An arginine stands out from a helix of the Peptidase M15C domain-containing protein from Mycobacteriaceae, offering a binder both a positive charge and a long hydrocarbon stem. Threonine, histidine and glutamine lie nearby, and a loop at the start of the chain adds a phenylalanine and several aspartates.

The target sequence: MFIDLDDYAHTAGDRGWGTTDESRGVSEPDLATVVASRSGTRIAVRTALATLICALIDWTEREGGGNYLLRPGDCGRCDRHPIAVSDTTFNHSWAVDVDINRHDNPFTMGNRHDLPTHVARVWNQYGFAWGGDYQGPKRDWMHFEFMGTPADAVELADAAMRELAPGRKTA

The starting design, a 64-residue minibinder: MKKSTKIIKIGGITIKLILRFDPELNEIEFRIKIKGKKLKIYFDILILLNKNGKLFISFRRKSR

Predicted starting complex, target first:
């Protein structure tokens, strides 16, 4: 599966995630809670992404994997409503994103963050663009955004469950 | 950050080559993505040298 992680010209709605009211966000029936196995961190995410994100988070925390612990109360979908200055729509209104360890991975012009690049690259391999790769003046070091369709999410969740399972070797 | 991307399309196969150097993170990255929809081919190869001189190699292929 080849997902263009730099295609911000197409919104999540254009990728099949439906229409959203930017002032209200995604309702609770479309959200699920993922619980990280090591840290116990609870993360509210889009239901259709929950399996994929759960597999990625468990690998991220695993000592033989990412070895990077999520911090309770500091992770989850972006809960900020987008500010529509013109006709711009932000993908976090569709809840196809997740922020990881917000306080240690700021949205900033600087480079302070603790999320390892090799962890972000595994998320990339499963369809998530990383805010640390933004080429603008600010990078959003906490932020991952799913750049695929709902059908892609199903296929990648199945792949992630097999490929990132405990006892499987990553790179 | 300096990023160079080349896309090569040959016979229904798309090859995307990414070379990234990030002097702020002191990292070097080479990434190869190969997709052939008609042939149902997909590879995603990452080679990353991080700030501590550690080498990370990650390989993902189509799960079928």
């Amino acid at each position: 599966m080849f997902i263009d992680l730099d295609d911000y010209a197409h919104t999540a709605g254009d990728r099949g995630w439906g229409t959203t009211d930017e002032s209200r966000g995604v309702s609770e029936p479309d959200l699920a809670t993922v619980v990280a196995s090591r840290s116990g961190t609870r993360i509210a995410v889009r239901t259709a992404l929950a399996t994929l994100i759960c597999a990625l988070i468990d690998w991220t925390e695993r000592e033989g994997g990412g070895n990077y612990l999520l911090r309770p109360g500091d992770c989850g979908r972006c809960d900020r409503h987008p500010i529509a200055v013109s006709d711009t729509t932000f993908n976090h209104s569709w809840a196809v994103d997740v922020d990881i360890n917000r306080h240690d991975n700021p949205f900033t012009m600087g480079n302070r963050h603790d999320l390892p690049t090799h962890v972000a690259r595994v998320w990339n391999q499963y369809g998530f663009a990383w805010g640390g790769d933004y080429q603008g003046p600010k990078r959003d070091w906490m932020h991952f955004e799913f750049m695929g369709t709902p059908a892609d999410a199903v296929e990648l969740a199945d792949a992630a469950m097999r490929e990132l399972a405990p006892g499987r070797k990553t790179a | 950050m300096k990023k160079s991307t080349k896309i090569i399309k040959i016979g229904g196969i798309t090859i995307k080559l990414i070379l990234r150097f990030d002097p702020e993170l002191n990292e070097i990255e080479f990434r190869i993505k190969i997709k052939g929809k008609k042939l149902k081919i997909y590879f995603d190869i990452l080679i990353l040298l991080n700030k501590n001189g550690k080498l990370f190699i990650s390989f993902r292929r189509k799960s079928r």

All effects on binding were inferred from computed models of the complex and ratings of their interfaces, so neither structures nor outcomes were measured.

The binder met the target mainly through its beta strands. Its Glu29 formed a salt bridge with that arginine, Arg121, while its Lys35 and Tyr42 rested against target Phe2. In each round, a script made one or more replacements in the parent, the best design up to that point.

## Round 1: Lys33Phe

Lys33Phe left predicted binding about the same and was not kept. The lysine, on binder strand 3, only grazed target Leu5, and the phenylalanine found no lasting partner. A large hydrophobic ring generally needs a surface to lie against before it helps.

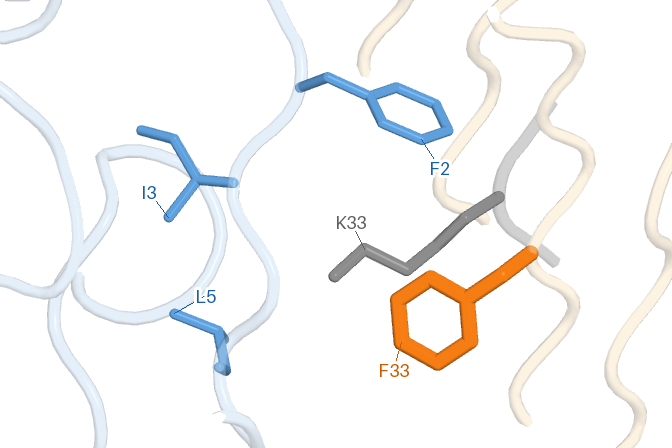
Lys33Phe, with the old side chain in gray, the new one in orange, and target Phe2, Ile3 and Leu5 in blue. These views use one predicted model apiece and draw its polar contacts as dashes; a bond that most other predictions lack is treated as absent in the text.

## Round 2: Arg60Ala

Arg60Ala was level with the parent by the score, so the arginine stayed. From strand 5, it had leaned on target Gln125 and Tyr126 and paired with Glu163. Alanine retained only the Gln125 contact, while binder Arg64 met target Glu155. Either the salt bridge was worth little or the new contact made up for it.

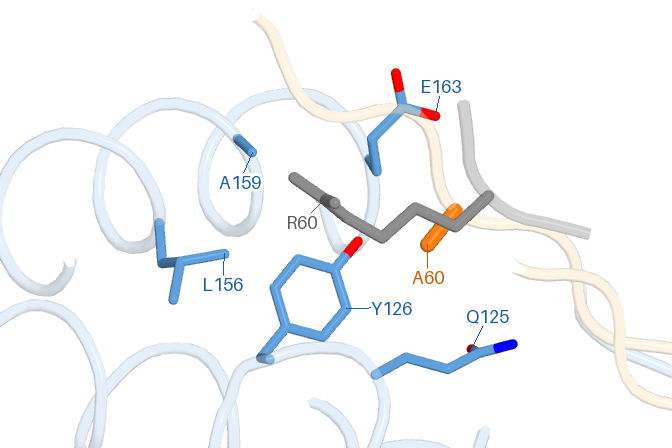
Arg60Ala beside target Gln125, Tyr126 and Glu163.

## Round 3: Glu27Leu

With Glu27Leu, the binder was predicted to bind more weakly, and the replacement was dropped. The strand 3 glutamate had touched target Thr117 and hydrogen-bonded to it. Leucine's side chain cannot make that bond, which may be why the variant could not be placed reliably on the target.

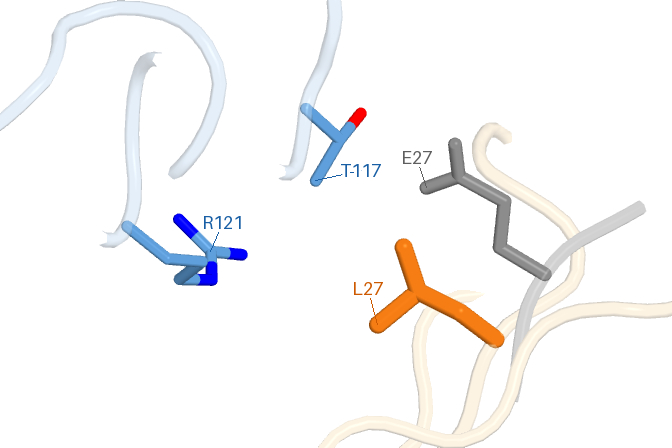
Glu27Leu with target Thr117 and Arg121.

## Round 4: Leu46Val

Leu46Val was far superior by the score and became the new parent. Both side chains sat on strand 4 against target Arg121, so the contacts do not explain the gain. Valine is smaller and favors beta strands, and it may have steadied the sheet or eased its fit against the helix.

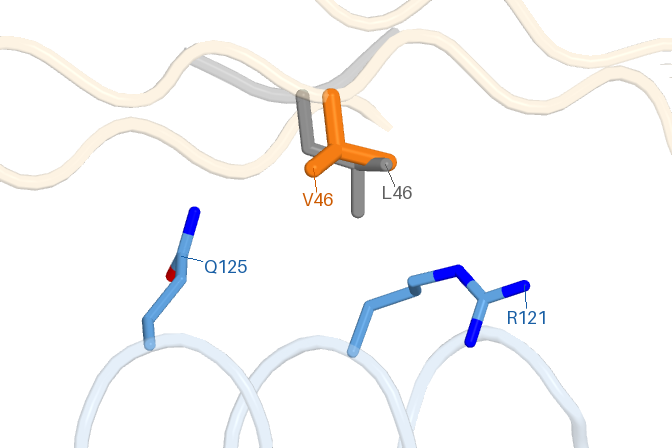
Leu46Val next to target Arg121 and Gln125.

## Round 5: Glu29Leu

The Glu29Leu variant was predicted to bind far more weakly and was discarded. Glutamate had reached from strand 3 to lie along target Arg121 and pair with its charge. With leucine, no trustworthy arrangement of the complex emerged, suggesting that hydrophobic contact could not stand in for the salt bridge.

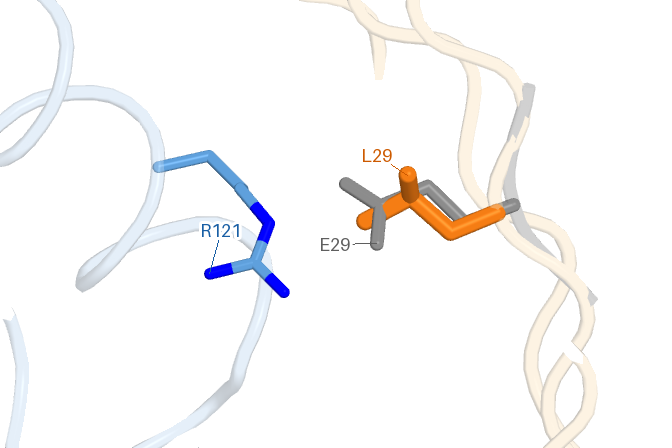
Glu29Leu overlaid on the parent's pose, with target Arg121.

## Round 6: Lys6Glu

Lys6Glu made no appreciable difference to the score, and the parent stood. Neither residue at this strand 1 position made sustained contact with the target, which probably explains why reversing the charge was tolerated.

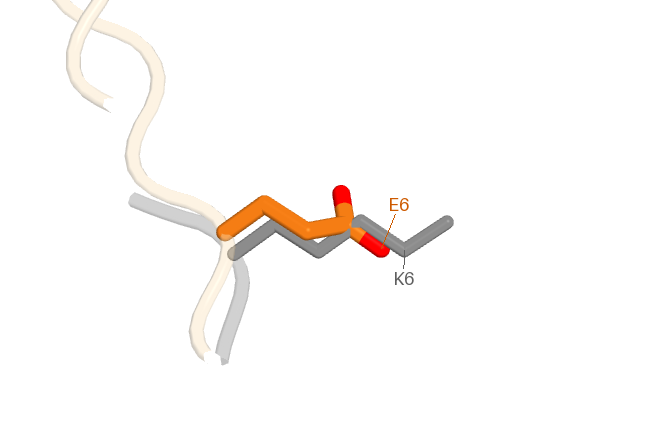
Lys6Glu, with no target residue near enough to draw.

## Round 7: Arg20Glu

Arg20Glu came out inferior by the score and was not adopted. The strand 2 arginine sat close to target Arg121, so an acid might have turned repulsion into attraction. Yet glutamate formed no stable contact with the target, and the contacts leave the decline unexplained.

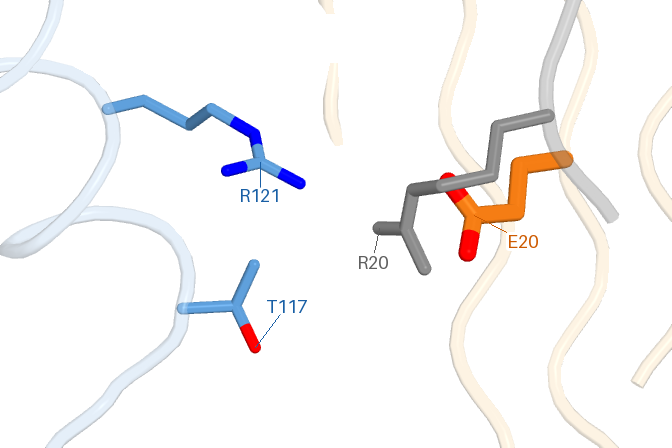
Arg20Glu near target Thr117 and Arg121.

## Round 8: Lys62Arg

Predicted binding was essentially unchanged by Lys62Arg, which was set aside. The loop lysine had touched target Phe2 and Gln125 and hydrogen-bonded to the latter's backbone. Arginine merely brushed target Met1 and Phe2, so the lysine's contacts seem to have been dispensable.

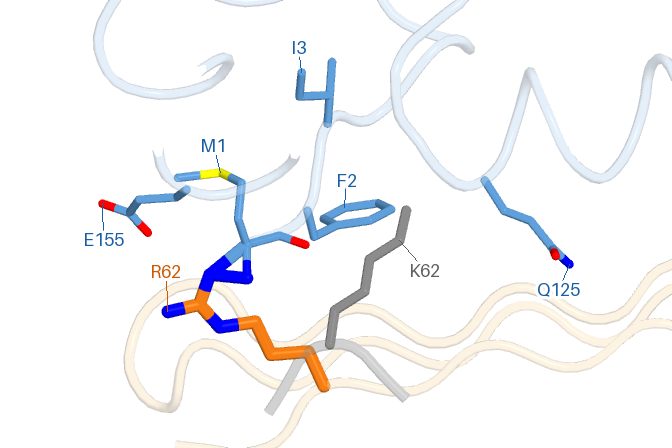
Lys62Arg among target Met1, Phe2 and Gln125.

## Round 9: Leu25Asn/Lys62Glu

Leu25Asn/Lys62Glu was predicted to bind more tightly, and both loop replacements joined Val46 in the parent. Leucine had rested against target Asn111, His113 and Trp141, whereas asparagine hydrogen-bonded to the Asn111 backbone. Glutamate exchanged the lysine's contacts for packing against target Met1 and hydrogen bonds to the backbone of Met1 and Phe2. Both polar side chains suit exposed backbone, but neither was tried alone, so the credit cannot be assigned.

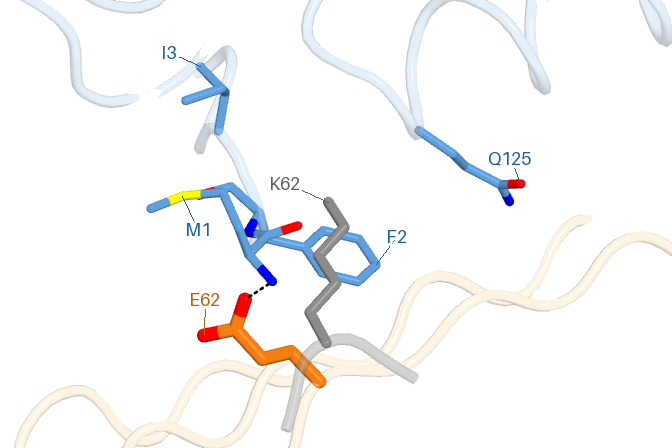
Lys62Glu with target Met1, Phe2, Ile3 and Gln125.

## Round 10: Met1Thr/Glu24Asn

By the score, Met1Thr/Glu24Asn roughly matched the parent, and it was not carried forward. The binder's first residue lost its faint contact with target Asn111 and Arg139. At loop position 24, asparagine still touched Asn111 but lacked glutamate's hydrogen bond, and binder Asp44 parted from target Phe2. Together these losses appeared to matter little.

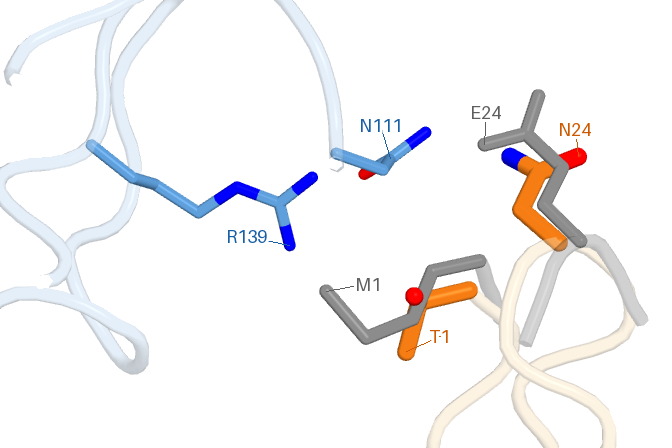
Met1Thr/Glu24Asn with target Asn111 and Arg139.

## Round 11: Lys33Arg/Asp44Tyr

Lys33Arg/Asp44Tyr was predicted to bind more weakly and was rejected. Arginine kept the lysine's salt bridge to target Asp6 and added one to Asp4. On strand 4, tyrosine lay against target Phe2, Asn124 and Gln125, but the aspartate's backbone hydrogen bond to Gln125 was gone. Binder Arg31 also lost its hydrogen bond to target Asn124, and binder Lys35 its bridge to Asp4. These polar losses may have outweighed the gains.

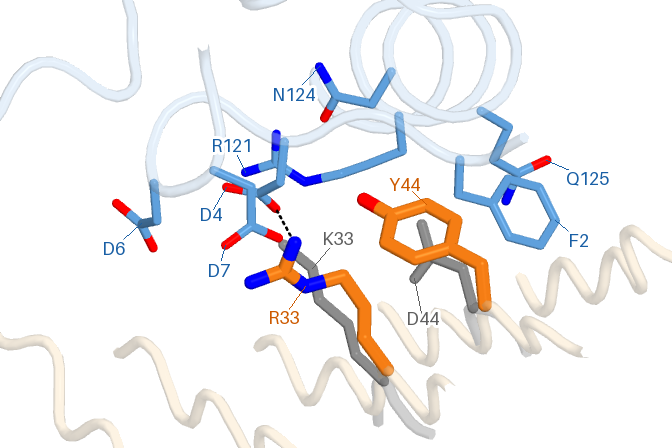
Lys33Arg/Asp44Tyr amid target Phe2, Asp4, Asp6, Asn124 and Gln125.

## Round 12: Leu48Gly

Leu48Gly proved inferior by the score, so leucine remained. It had packed from strand 4 against target Thr117, a contact glycine could not maintain. The binder shifted, and its links to target Met1, Phe2 and Asp7 broke at other positions. Both the missing side chain and a more flexible strand may have contributed.

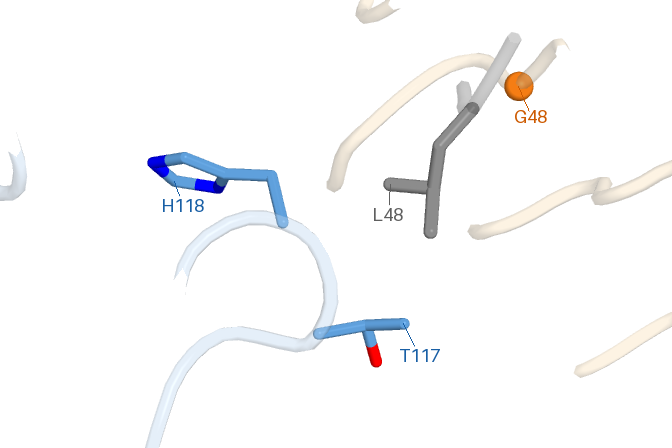
Leu48Gly facing target Thr117 and His118.

## Round 13: Leu48Ile/Phe56Arg

With Leu48Ile/Phe56Arg, the design was predicted to bind far more weakly and went no further. Isoleucine preserved the contact with target Thr117 and added His118. On strand 5, arginine touched His118 as phenylalanine had, but lost target Ala171. Salt bridges from binder Lys33 and Lys35 to the target's acidic loop disappeared, and binder Glu62 neared the like-charged target Glu155. Putting a charge in place of an aromatic ring is a plausible cause, though the pair does not isolate it.

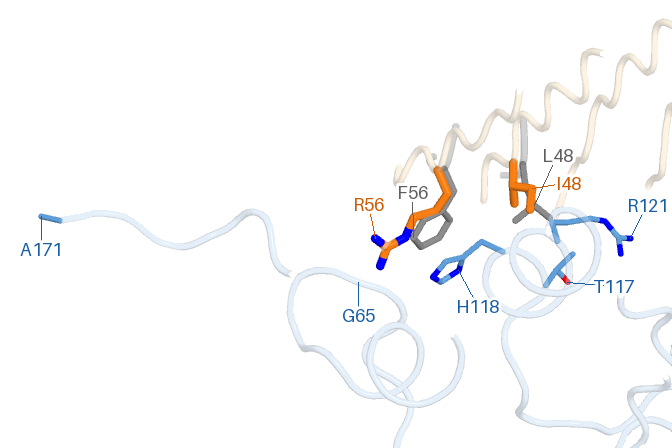
Leu48Ile/Phe56Arg with target Thr117, His118, Arg121 and Ala171.

## Round 14: Tyr42His/Phe59Asp

The pair Tyr42His/Phe59Asp was inferior by the score and was dropped. Histidine on strand 4 still met target Phe2. On strand 5, phenylalanine's backbone hydrogen bond to target Lys169 gave way to a glancing contact between aspartate and target Gln125. The binder moved, its Arg31 gaining a bridge to target Asp133 while its Glu29 stopped packing against Arg121. Either replacement could have been responsible.

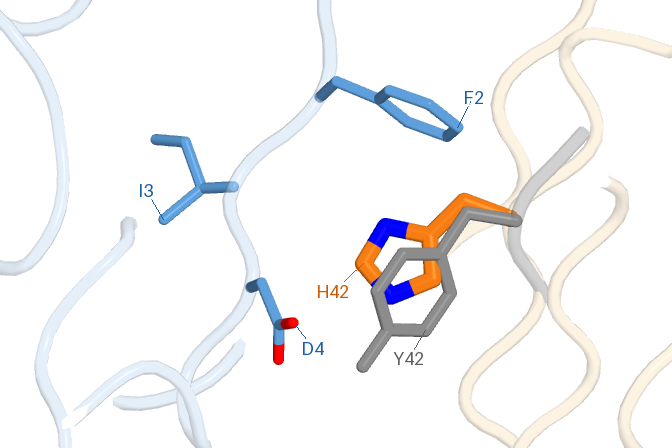
Tyr42His, with the parent overlaid on the new pose, near target Phe2, Ile3 and Asp4.

## Round 15: Glu62Gln

Glu62Gln was predicted to bind about as tightly as the parent, which kept its glutamate. Glutamine rested on target Phe2 without the hydrogen bonds to the Met1 and Phe2 backbone, while binder Ser58 gained a bond to target Lys169. A negative charge here therefore seemed unnecessary.

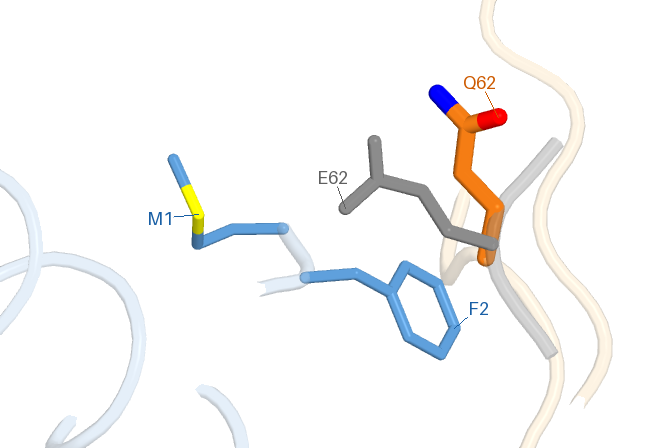
Glu62Gln beside target Met1 and Phe2.

## Round 16: Lys16Phe/Arg20Tyr

Lys16Phe/Arg20Tyr was far inferior by the score, and neither strand 2 replacement was kept. Phenylalanine gave up the lysine's salt bridge to target Asp6 and found no steady substitute. Tyrosine removed the positive charge near target Arg121 but only skimmed Trp141, and the binder shifted. As in round 7, relieving the apparent repulsion brought no net benefit, although the lost bridge may also have mattered.

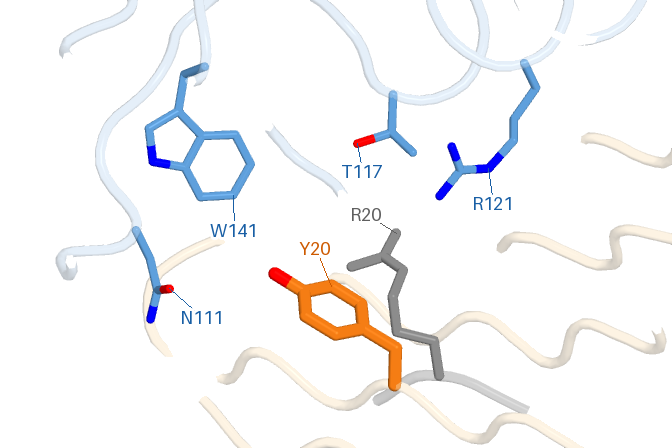
Arg20Tyr with target Asn111, Thr117, Arg121 and Trp141.

## Round 17: Glu29Asp

The Glu29Asp variant was predicted to bind more tightly and became the parent. Aspartate, one carbon shorter, preserved both the packing and the salt bridge with target Arg121. As the binder repositioned, its Met1 reached target Asp133, its Thr14 met Phe2, and its Lys3 took over from Lys16 in bridging to Asp6. Binder Arg31 lost a hydrogen bond to target Asn124 but escaped the like charge of Arg121. The shorter acid may have drawn the sheet into a better fit.

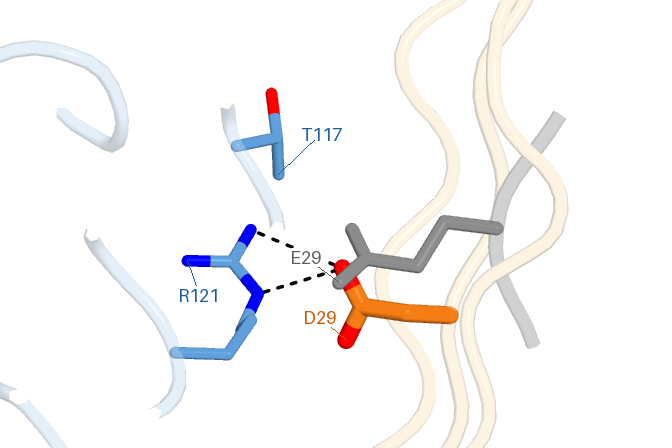
Glu29Asp with target Thr117 and Arg121.

## The resulting design

The best design overall carried Leu25Asn/Glu29Asp/Leu46Val/Lys62Glu. It was far superior to the start by the score, and its interface was predicted with confidence.

Its sequence: MKKSTKIIKIGGITIKLILRFDPENNEIDFRIKIKGKKLKIYFDIVILLNKNGKLFISFRRESR

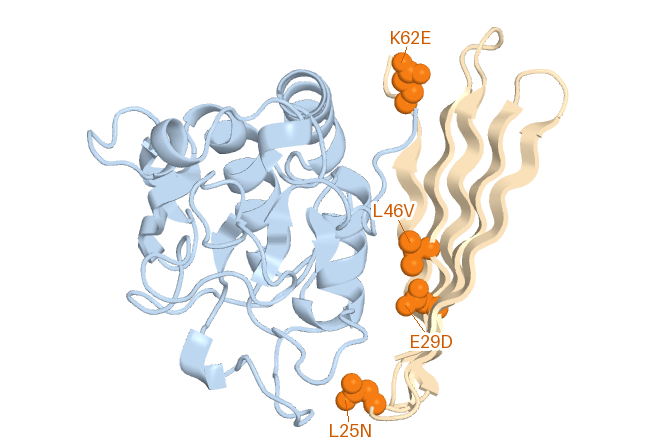
The final complex, with the target in pale blue, the binder in pale orange, and side chains that differ from the start as orange spheres.

## What this target wants

The predictions favored a sheet fitted around target Arg121, with an acid at binder position 29, preferably aspartate, and a compact valine at 46. Beside target Thr117 and His118, they favored a hydrogen-bonding glutamate at 27 and hydrophobic side chains at 48 and, less certainly, 56. Binder Arg20 was worth retaining despite its like-charged neighbor, and in the final model it paired with target Asp133.

Farther along that model, binder Asp44 and Ser58 hydrogen-bonded to target Gln125, binder Tyr42 and several lysines surrounded target Phe2, and binder Lys3 and Lys16 paired with the loop's aspartates. Asn25 and Glu62 were favored as a pair, while binder positions 6, 33, 60 and 62 each tolerated a single replacement.

The predictions argued against leucine at 27 or 29, glutamate at 20 and glycine at 48. Evidence from paired replacements also cautioned against arginine at 56 and aromatic rings at 16, 20 or 44.